Interface mutations in an antibody Fv designed against a bacterial DUF2914 protein

The starting design is an antibody Fv that sits across loops and strands of a bacterial DUF2914 domain-containing protein. All structures and binding effects described here are computed, and none has been measured.

Target sequence: MIILTGEQMFTIIGSMAIEIDEPIKVGAVFSRGEVRPVWFSWKGRQVKIKETAFTWKSREGRAVILHFSVTDGQGLYEVCYNKESLGWRITKSEEQ

Starting design: VH: DVQLVEPGAELVQPGASVKMSCKASGYNITSHRMNWEKQRPGKGLEWIGNINPYIGVTNYDDKFKSKATLTIDTSSNTAYMQLSSLTSEDSAVYYCTRRDSPILAYWGQGTSVTVSS VL: DIVMTQSQKFMSTSVGDRVSITCKASQNIDATLAWYQQKPGQSPKALIYLAKNRATGVPDRFTGSGSGTDFTLTISNVQSEDLADYFCLQTFDYPYTFGGGTKLEIK

Co-folded model of the target and the binder:
Amino acid sequence: MIILTGEQMFTIIGSMAIEIDEPIKVGAVFSRGEVRPVWFSWKGRQVKIKETAFTWKSREGRAVILHFSVTDGQGLYEVCYNKESLGWRITKSEEQ
Amino acid sequence: DVQLVEPGAELVQPGASVKMSCKASGYNITSHRMNWEKQRPGKGLEWIGNINPYIGVTNYDDKFKSKATLTIDTSSNTAYMQLSSLTSEDSAVYYCTRRDSPILAYWGQGTSVTVSS
Amino acid sequence: DIVMTQSQKFMSTSVGDRVSITCKASQNIDATLAWYQQKPGQSPKALIYLAKNRATGVPDRFTGSGSGTDFTLTISNVQSEDLADYFCLQTFDYPYTFGGGTKLEIK
């Protein structure tokens, strides 16, 4: 996994990324208590994840939310996993 | 180049309301959550709340739920915060900040609100 | 609410020194913590995000470490321009909360 700095993430995304909140389908690897998304489907297309730039956690009520800043080499996205509901959502997208 | 422009100062009377602006340039305001913070000398920074302009959801710290109202005007690319029922405890510098998950990456220069006696 | 505590309100140091500023969370916030610098008369500027990553343009003498509840901002080779207030912020859970700040003075 390659970890981009904040500057690199901002440079790739620029000011064109948008915050959204939509359910998505995600192909992920679950191994030894870790979760790694490898692709997701959104707006009728499949996005293959090339790199995960960084990850972080937050909390909503009792649920821990895993956040993944990912790229397919063309765009930048944030997808998140709710460890209580077992659901995935897309929360950020660059529309380029 | 992203900028958030706030008025420099507001002088207001107790019991009144004030509505302060945060004009965004260099990006479309609907693309990122906008946060607001309060800073009083010696009291540090307090997060007031935020607004996600894409889906219209607001979150407030409970301390500010009855004090602050956050809105967006997309036609002017401007976020607003209204403070109601002003008291001397509301005298502070107020910042708007754009969240570039997971950080508050861009800060306005702050609006100094002074509630006169 | 998650309470963020910076136990040192003031720290004095000299140019060239190494200083560490601490921040303690009242509960586990994983690594979802940022550090900010505020110079006199200015708005805060982001230094560190996700506990250890430097924001754009931040010199490498600023390093962050920690996870869970105990976090440290270390400034090596302190420069005169590092005179500022330093704050931590958690964005793990609402409401977001700041530490009380540490004022770094240069002798």

Numbering is sequential along each chain, and binder residues are marked heavy or light. On one target loop, heavy S31 rests against I18 and shares a backbone hydrogen bond with E19, heavy R33 forms a salt bridge with E19, and heavy Y54 lies against I20. Heavy P102 and light L50 cover target F54 and W56. Light F92 runs along target K57, S58 and R59, while light D30 and D93 form salt bridges with K57 and R59, respectively. This design is the first parent sequence, and a variant replaces its parent only by coming out ahead of it.

The variant with heavy H32Q, D100W and P102F is expected to be a much weaker binder. No reliable complex is predicted. Heavy H32 and D100 only graze the target in the parent, whereas heavy P102 fits against target F54 and W56. Two new aromatic groups may crowd CDR-H3, although the three effects cannot be separated.

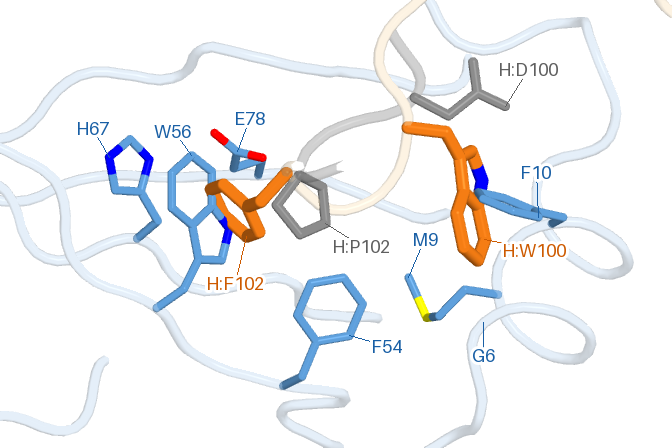
Heavy P102F and D100W are overlaid on the parent pose near target F10, F54 and W56, with old side chains gray, new ones orange and target residues blue. The close-ups each come from a single predicted structure, whose polar contacts are dashed; the discussion ignores those that don't recur across predictions.

Heavy R33P with light Y49M and R54S comes out far behind in the prediction, without a dependable binding position. Neither light residue has a steady target contact in the parent. Suspicion therefore falls on the proline, which cannot form the salt bridge to target E19 and may distort CDR-H1.

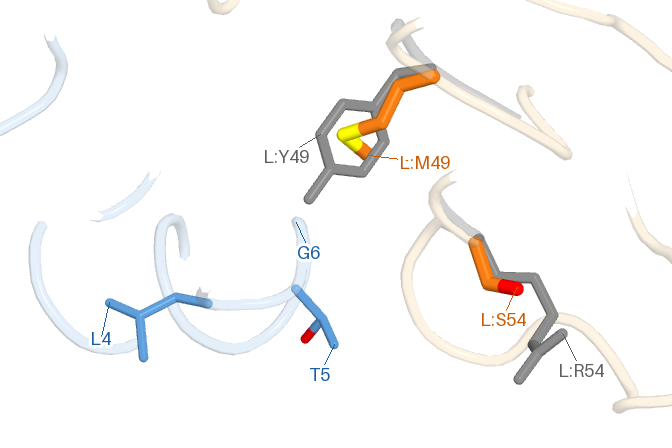
Light Y49M and R54S are overlaid on the parent pose near target L4, T5 and G6.

With heavy R99W and P102R, a much weaker binder is expected. Its placement is uncertain. Heavy R99 only brushes target E19 and W56 in the parent, and tryptophan may not fit there. A long, charged arginine may also be a poor substitute for the compact proline on the target's aromatic patch.

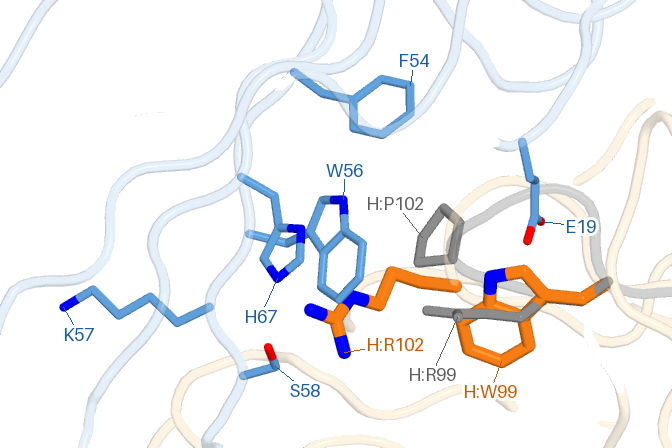
Heavy P102R and R99W are overlaid on the parent pose beside target E19, F54 and W56.

Heavy N52D alone comes out far behind in the prediction and yields no trustworthy pose. The asparagine, in CDR-H2, lies just within reach of target E19. Aspartate is almost the same size but negatively charged, so repulsion from that glutamate is the likely cause.

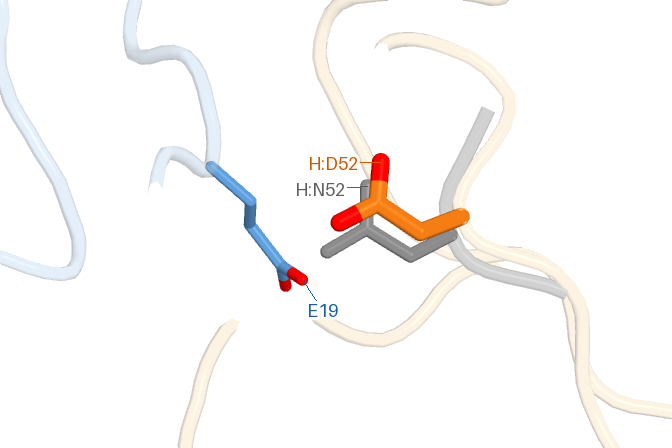
Heavy N52D is overlaid on the parent pose next to target E19.

Light F92Q, in CDR-L3, is expected to give a much weaker binder. The phenylalanine lies along target K57 to R59 and makes a backbone hydrogen bond with R59, but the variant cannot be placed reliably. Glutamine has the same backbone groups, which suggests that the large nonpolar side chain helps hold this pairing together.

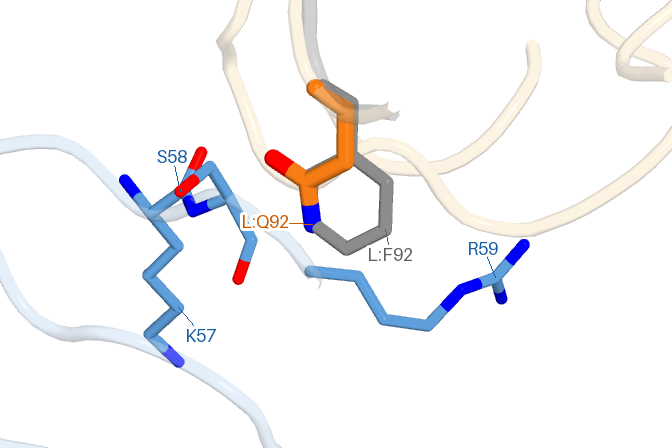
Light F92Q is overlaid on the parent pose along target K57, S58 and R59.

Heavy G26Y, Y54R and R98N together come out about level in the prediction and are not kept. The pose shifts, and heavy position 54 trades packing against target I20 for a hydrogen bond to the E19 backbone, possibly an even exchange. Heavy position 98 loses a faint contact with target S15, while heavy position 26 has no steady contact in either form.

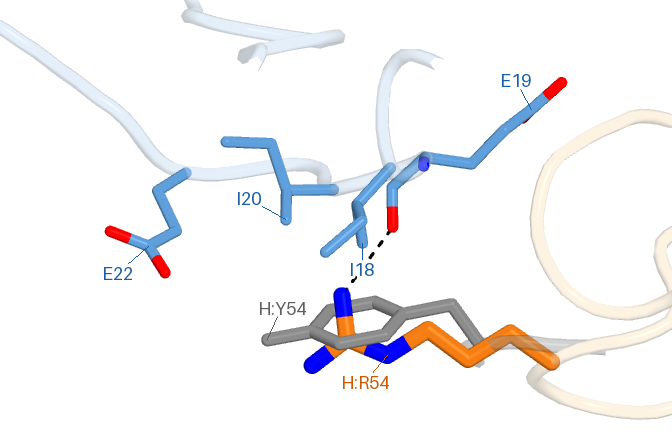
Heavy Y54R is shown with target I18, E19, I20 and E22.

Heavy S31N is expected to make a much stronger binder, and this variant becomes the parent sequence. Serine and asparagine at this CDR-H1 position both rest against target I18 and pair with the backbone of E19. The contacts therefore do not explain the gain.

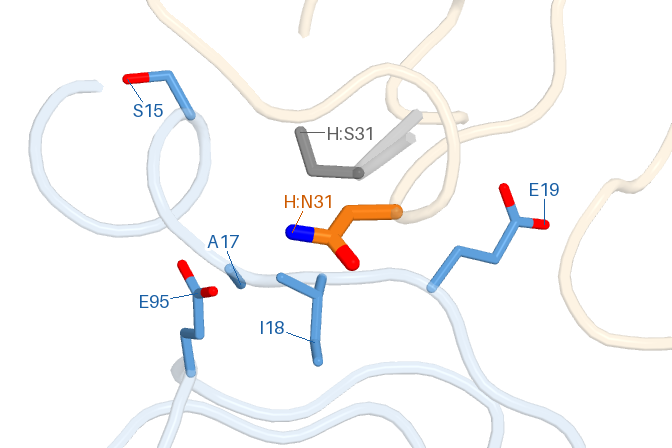
Heavy S31N is shown with target A17, I18 and E19.

Combining heavy L104N with light R54S and F92L leaves the design far behind the new parent in the prediction, with no well-defined complex. In the parent, heavy L104 only skims target S15, and light R54 makes no steady contact. Loss of the aromatic ring along target K57 to R59 is a plausible cause, though a polar residue at heavy position 104 could also unsettle CDR-H3.

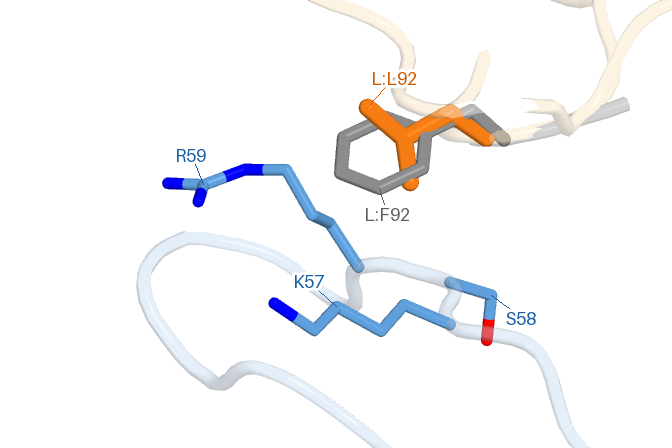
Light F92L is shown beside target K57, S58 and R59.

Heavy N52L and I55N come out ahead in the prediction, and both enter the parent sequence. Heavy N52 has no steady contact by this stage, whereas leucine settles against target E19. Heavy position 55 stays in marginal contact with target D21, and light D30 regains a salt bridge with target K57. Read alongside heavy N52D, this suggests that target E19 accepts a nonpolar neighbor here better than an acidic one, although the leucine is not tested alone.

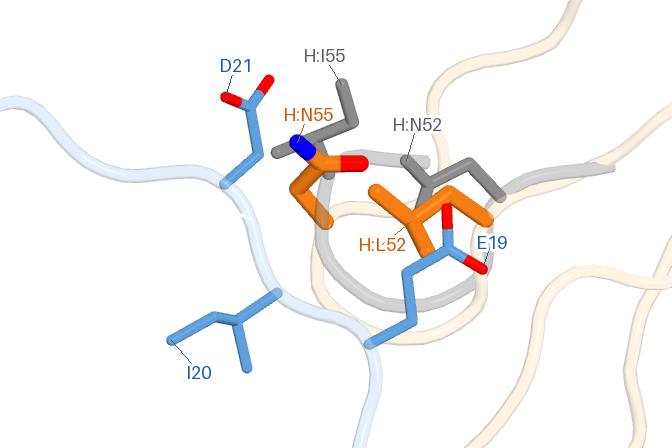
Heavy N52L and I55N are shown with target E19, I20 and D21.

The variant carrying heavy R99E with light A55L and D93S is expected to be a stronger binder, and all three mutations are carried forward. Light L55 reaches target I13, where alanine only grazed E7, and light Y49 now meets target I12. Light S93 gives up the salt bridge to target R59. Heavy position 99 remains at the fringe of target E19 despite its reversed charge. Heavy S101 gains a backbone hydrogen bond to that glutamate, while heavy R33 stops packing against it but keeps its salt bridge. Covering two target isoleucines may outweigh the losses, but no single mutation can be credited.

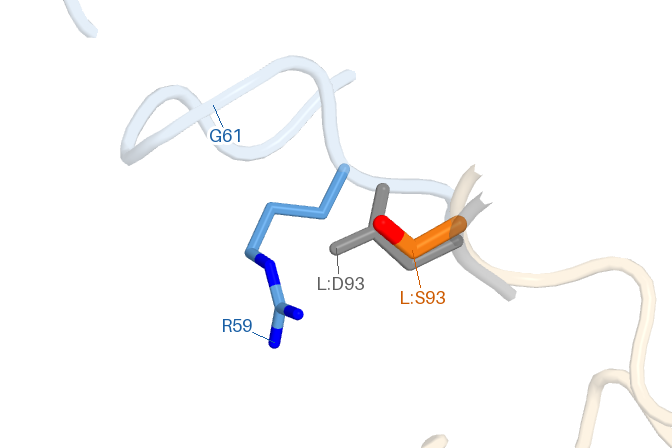
Light D93S is shown near target R59 and G61.

Heavy Y54R and S101K with light A31G come out behind in the prediction. In the parent, heavy Y54 spans target I20, D21 and E22 and hydrogen bonds to E22, while arginine keeps only the I20 contact. Heavy K101 reaches target W56 and retains a backbone hydrogen bond to K92, but both it and heavy R33 lose theirs to target E19. The pose shifts, moving light Y49 from target I12 to F10, and light position 31 stays out of steady contact. Heavy Y54 now does more than in the starting design, which may be why the earlier variant lacking it showed no net cost.

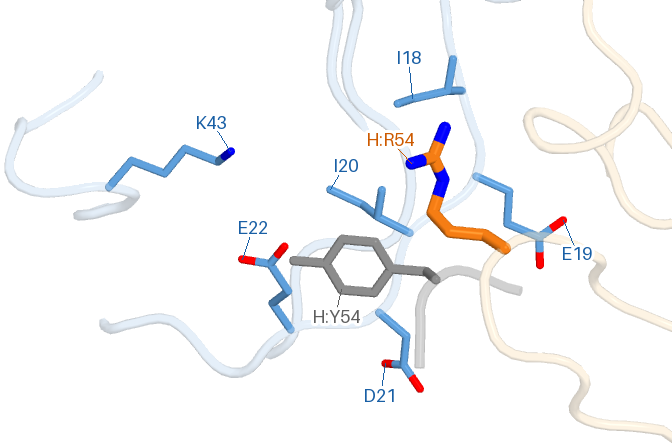
Heavy Y54R is shown with target I20, D21, E22 and K43.

A weaker binder is expected from heavy E99K and S101Q with light N53I. Heavy Q101 lacks the serine's backbone hydrogen bonds to target E19 and K92, heavy K99 only brushes the target, and light Y49 leaves target I12. These losses apparently outweigh the new contacts: light I53 against target E7, heavy R33 against target E19, and a hydrogen bond from heavy H32 to the target A17 backbone.

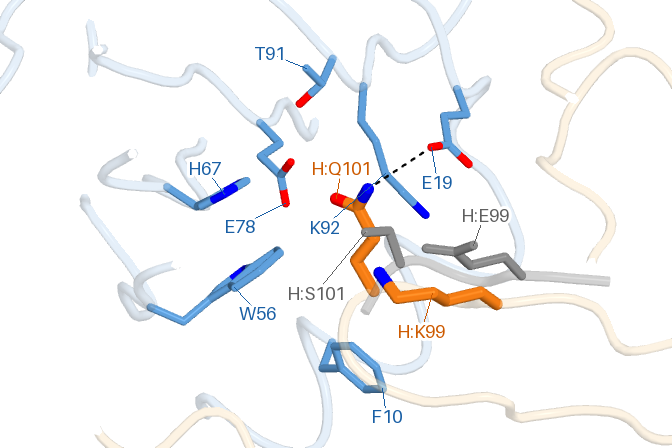
Heavy S101Q and E99K are shown among target F10, E19, W56, E78 and K92.

Heavy R33P paired with heavy P102N falls far behind in the prediction, and its binding position is unresolved. The mutations remove the arginine that holds target E19 and the proline that rests on target W56. Either loss could account for the result.

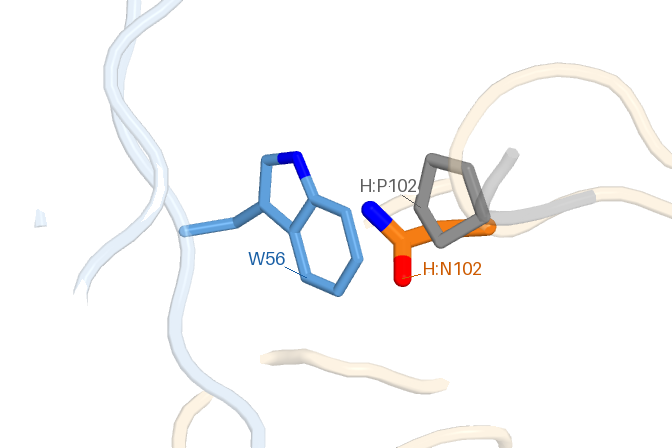
Heavy P102N is overlaid on the parent pose beside target W56.

Heavy N55K and P102S with light D30N are expected to produce a much weaker binder. No convincing pose emerges. Heavy N55 is peripheral in the parent, near target D21, so the likelier causes are a polar serine facing target W56 and the loss of a negative charge beside target K57.

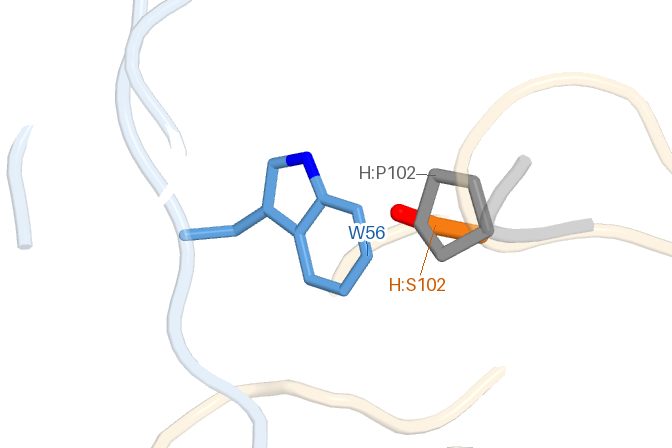
Heavy P102S is overlaid on the parent pose next to target W56.

Heavy T58I leaves the prediction essentially unchanged, and the parent sequence stands. Neither side chain at this CDR-H2 position makes a steady target contact. Light Y49 loses its packing with target I12, which suggests that this contact matters little by itself.

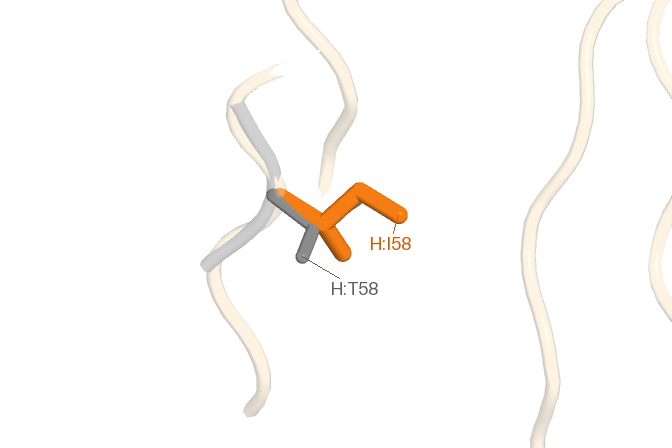
Heavy T58I is shown with no target residue close enough to draw.

With heavy R33K and S101D and light Q27D, the design comes out far behind in the prediction. Heavy K33 touches target E19 but makes neither the salt bridge nor the hydrogen bond of arginine. Heavy D101 meets target W56 and keeps the bond to K92, yet brings a negative charge close to E19 and E78. Heavy L52 and Y54 also lose their hold on target E19 and E22, respectively. Light D27 turns a hydrogen bond to target R59 into a salt bridge, which seems too little to offset the disruption around the acidic loop.

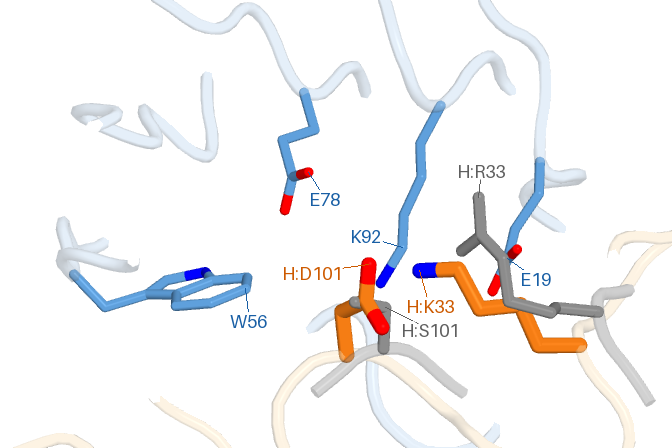
Heavy S101D and R33K are shown with target E19, W56, E78 and K92.

Heavy L52Y with light N53D and F92L is expected to be a much weaker binder. Heavy Y52 still lies against target E19 and adds a hydrogen bond to the I20 backbone. Light L92 retains the contacts with target K57 to R59, and light D53, like the asparagine, has no steady partner. Elsewhere, heavy Y54 stops packing against target E22, heavy S101 trades its bond to target E19 for contact with W56, and light Y49 moves from target I12 to F54. The tyrosine may displace its neighbors, or leucine may cover the strand less well, but the contacts do not clearly explain so large a drop.

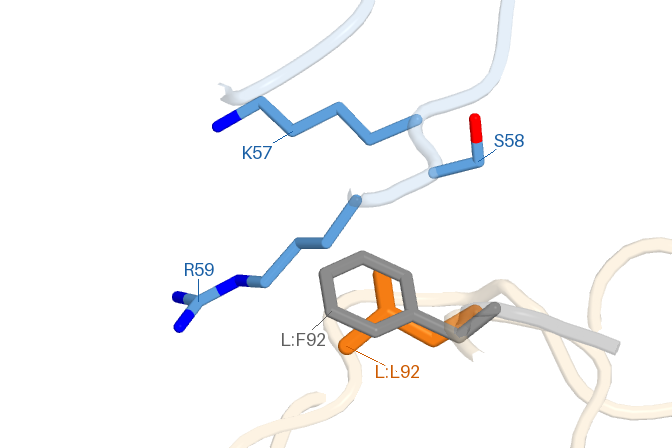
Light F92L is shown along target K57, S58 and R59.

The best design overall carries heavy S31N, N52L, I55N and R99E with light A55L and D93S. It is expected to be a much stronger binder than the starting design, and its interface is predicted with confidence.

Final design: VH: DVQLVEPGAELVQPGASVKMSCKASGYNITNHRMNWEKQRPGKGLEWIGNILPYNGVTNYDDKFKSKATLTIDTSSNTAYMQLSSLTSEDSAVYYCTREDSPILAYWGQGTSVTVSS VL: DIVMTQSQKFMSTSVGDRVSITCKASQNIDATLAWYQQKPGQSPKALIYLAKNRLTGVPDRFTGSGSGTDFTLTISNVQSEDLADYFCLQTFSYPYTFGGGTKLEIK

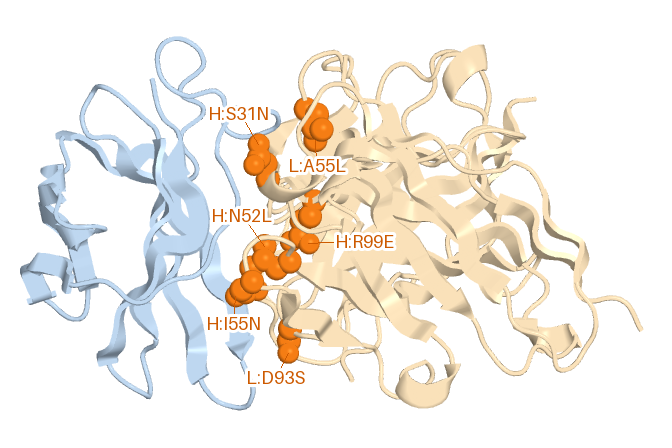
The whole final complex is shown with the target pale blue, the binder pale orange and side chains that differ from the start as orange spheres.

The predictions favor a binder that surrounds the target loop from I18 to E22. Asparagine at heavy 31 is the only gain traced to a single mutation. Beside it, the favored arrangement has arginine at heavy 33 for the salt bridge to target E19, leucine at heavy 52 against the same glutamate, tyrosine at heavy 54 across target I20 to E22, and a small, neutral serine at heavy 101. On the strands, it has compact proline at heavy 102 on target W56, nonpolar leucine at light 50 over target F54 and W56, aspartate at light 30 beside target K57, and aromatic phenylalanine at light 92 along target K57 to R59. Light L55 and heavy I103 add nonpolar cover for target I13, while the salt bridge from light 93 appears dispensable.

The predictions argue most directly against aspartate at heavy 52 and glutamine at light 92. Every variant that replaces heavy R33, S101 or P102, or puts leucine at light 92, also comes out behind, though always with other mutations present. They thus favor keeping those side chains, and avoiding negative charge at heavy 52 and 101, where it would sit close to the target's glutamates.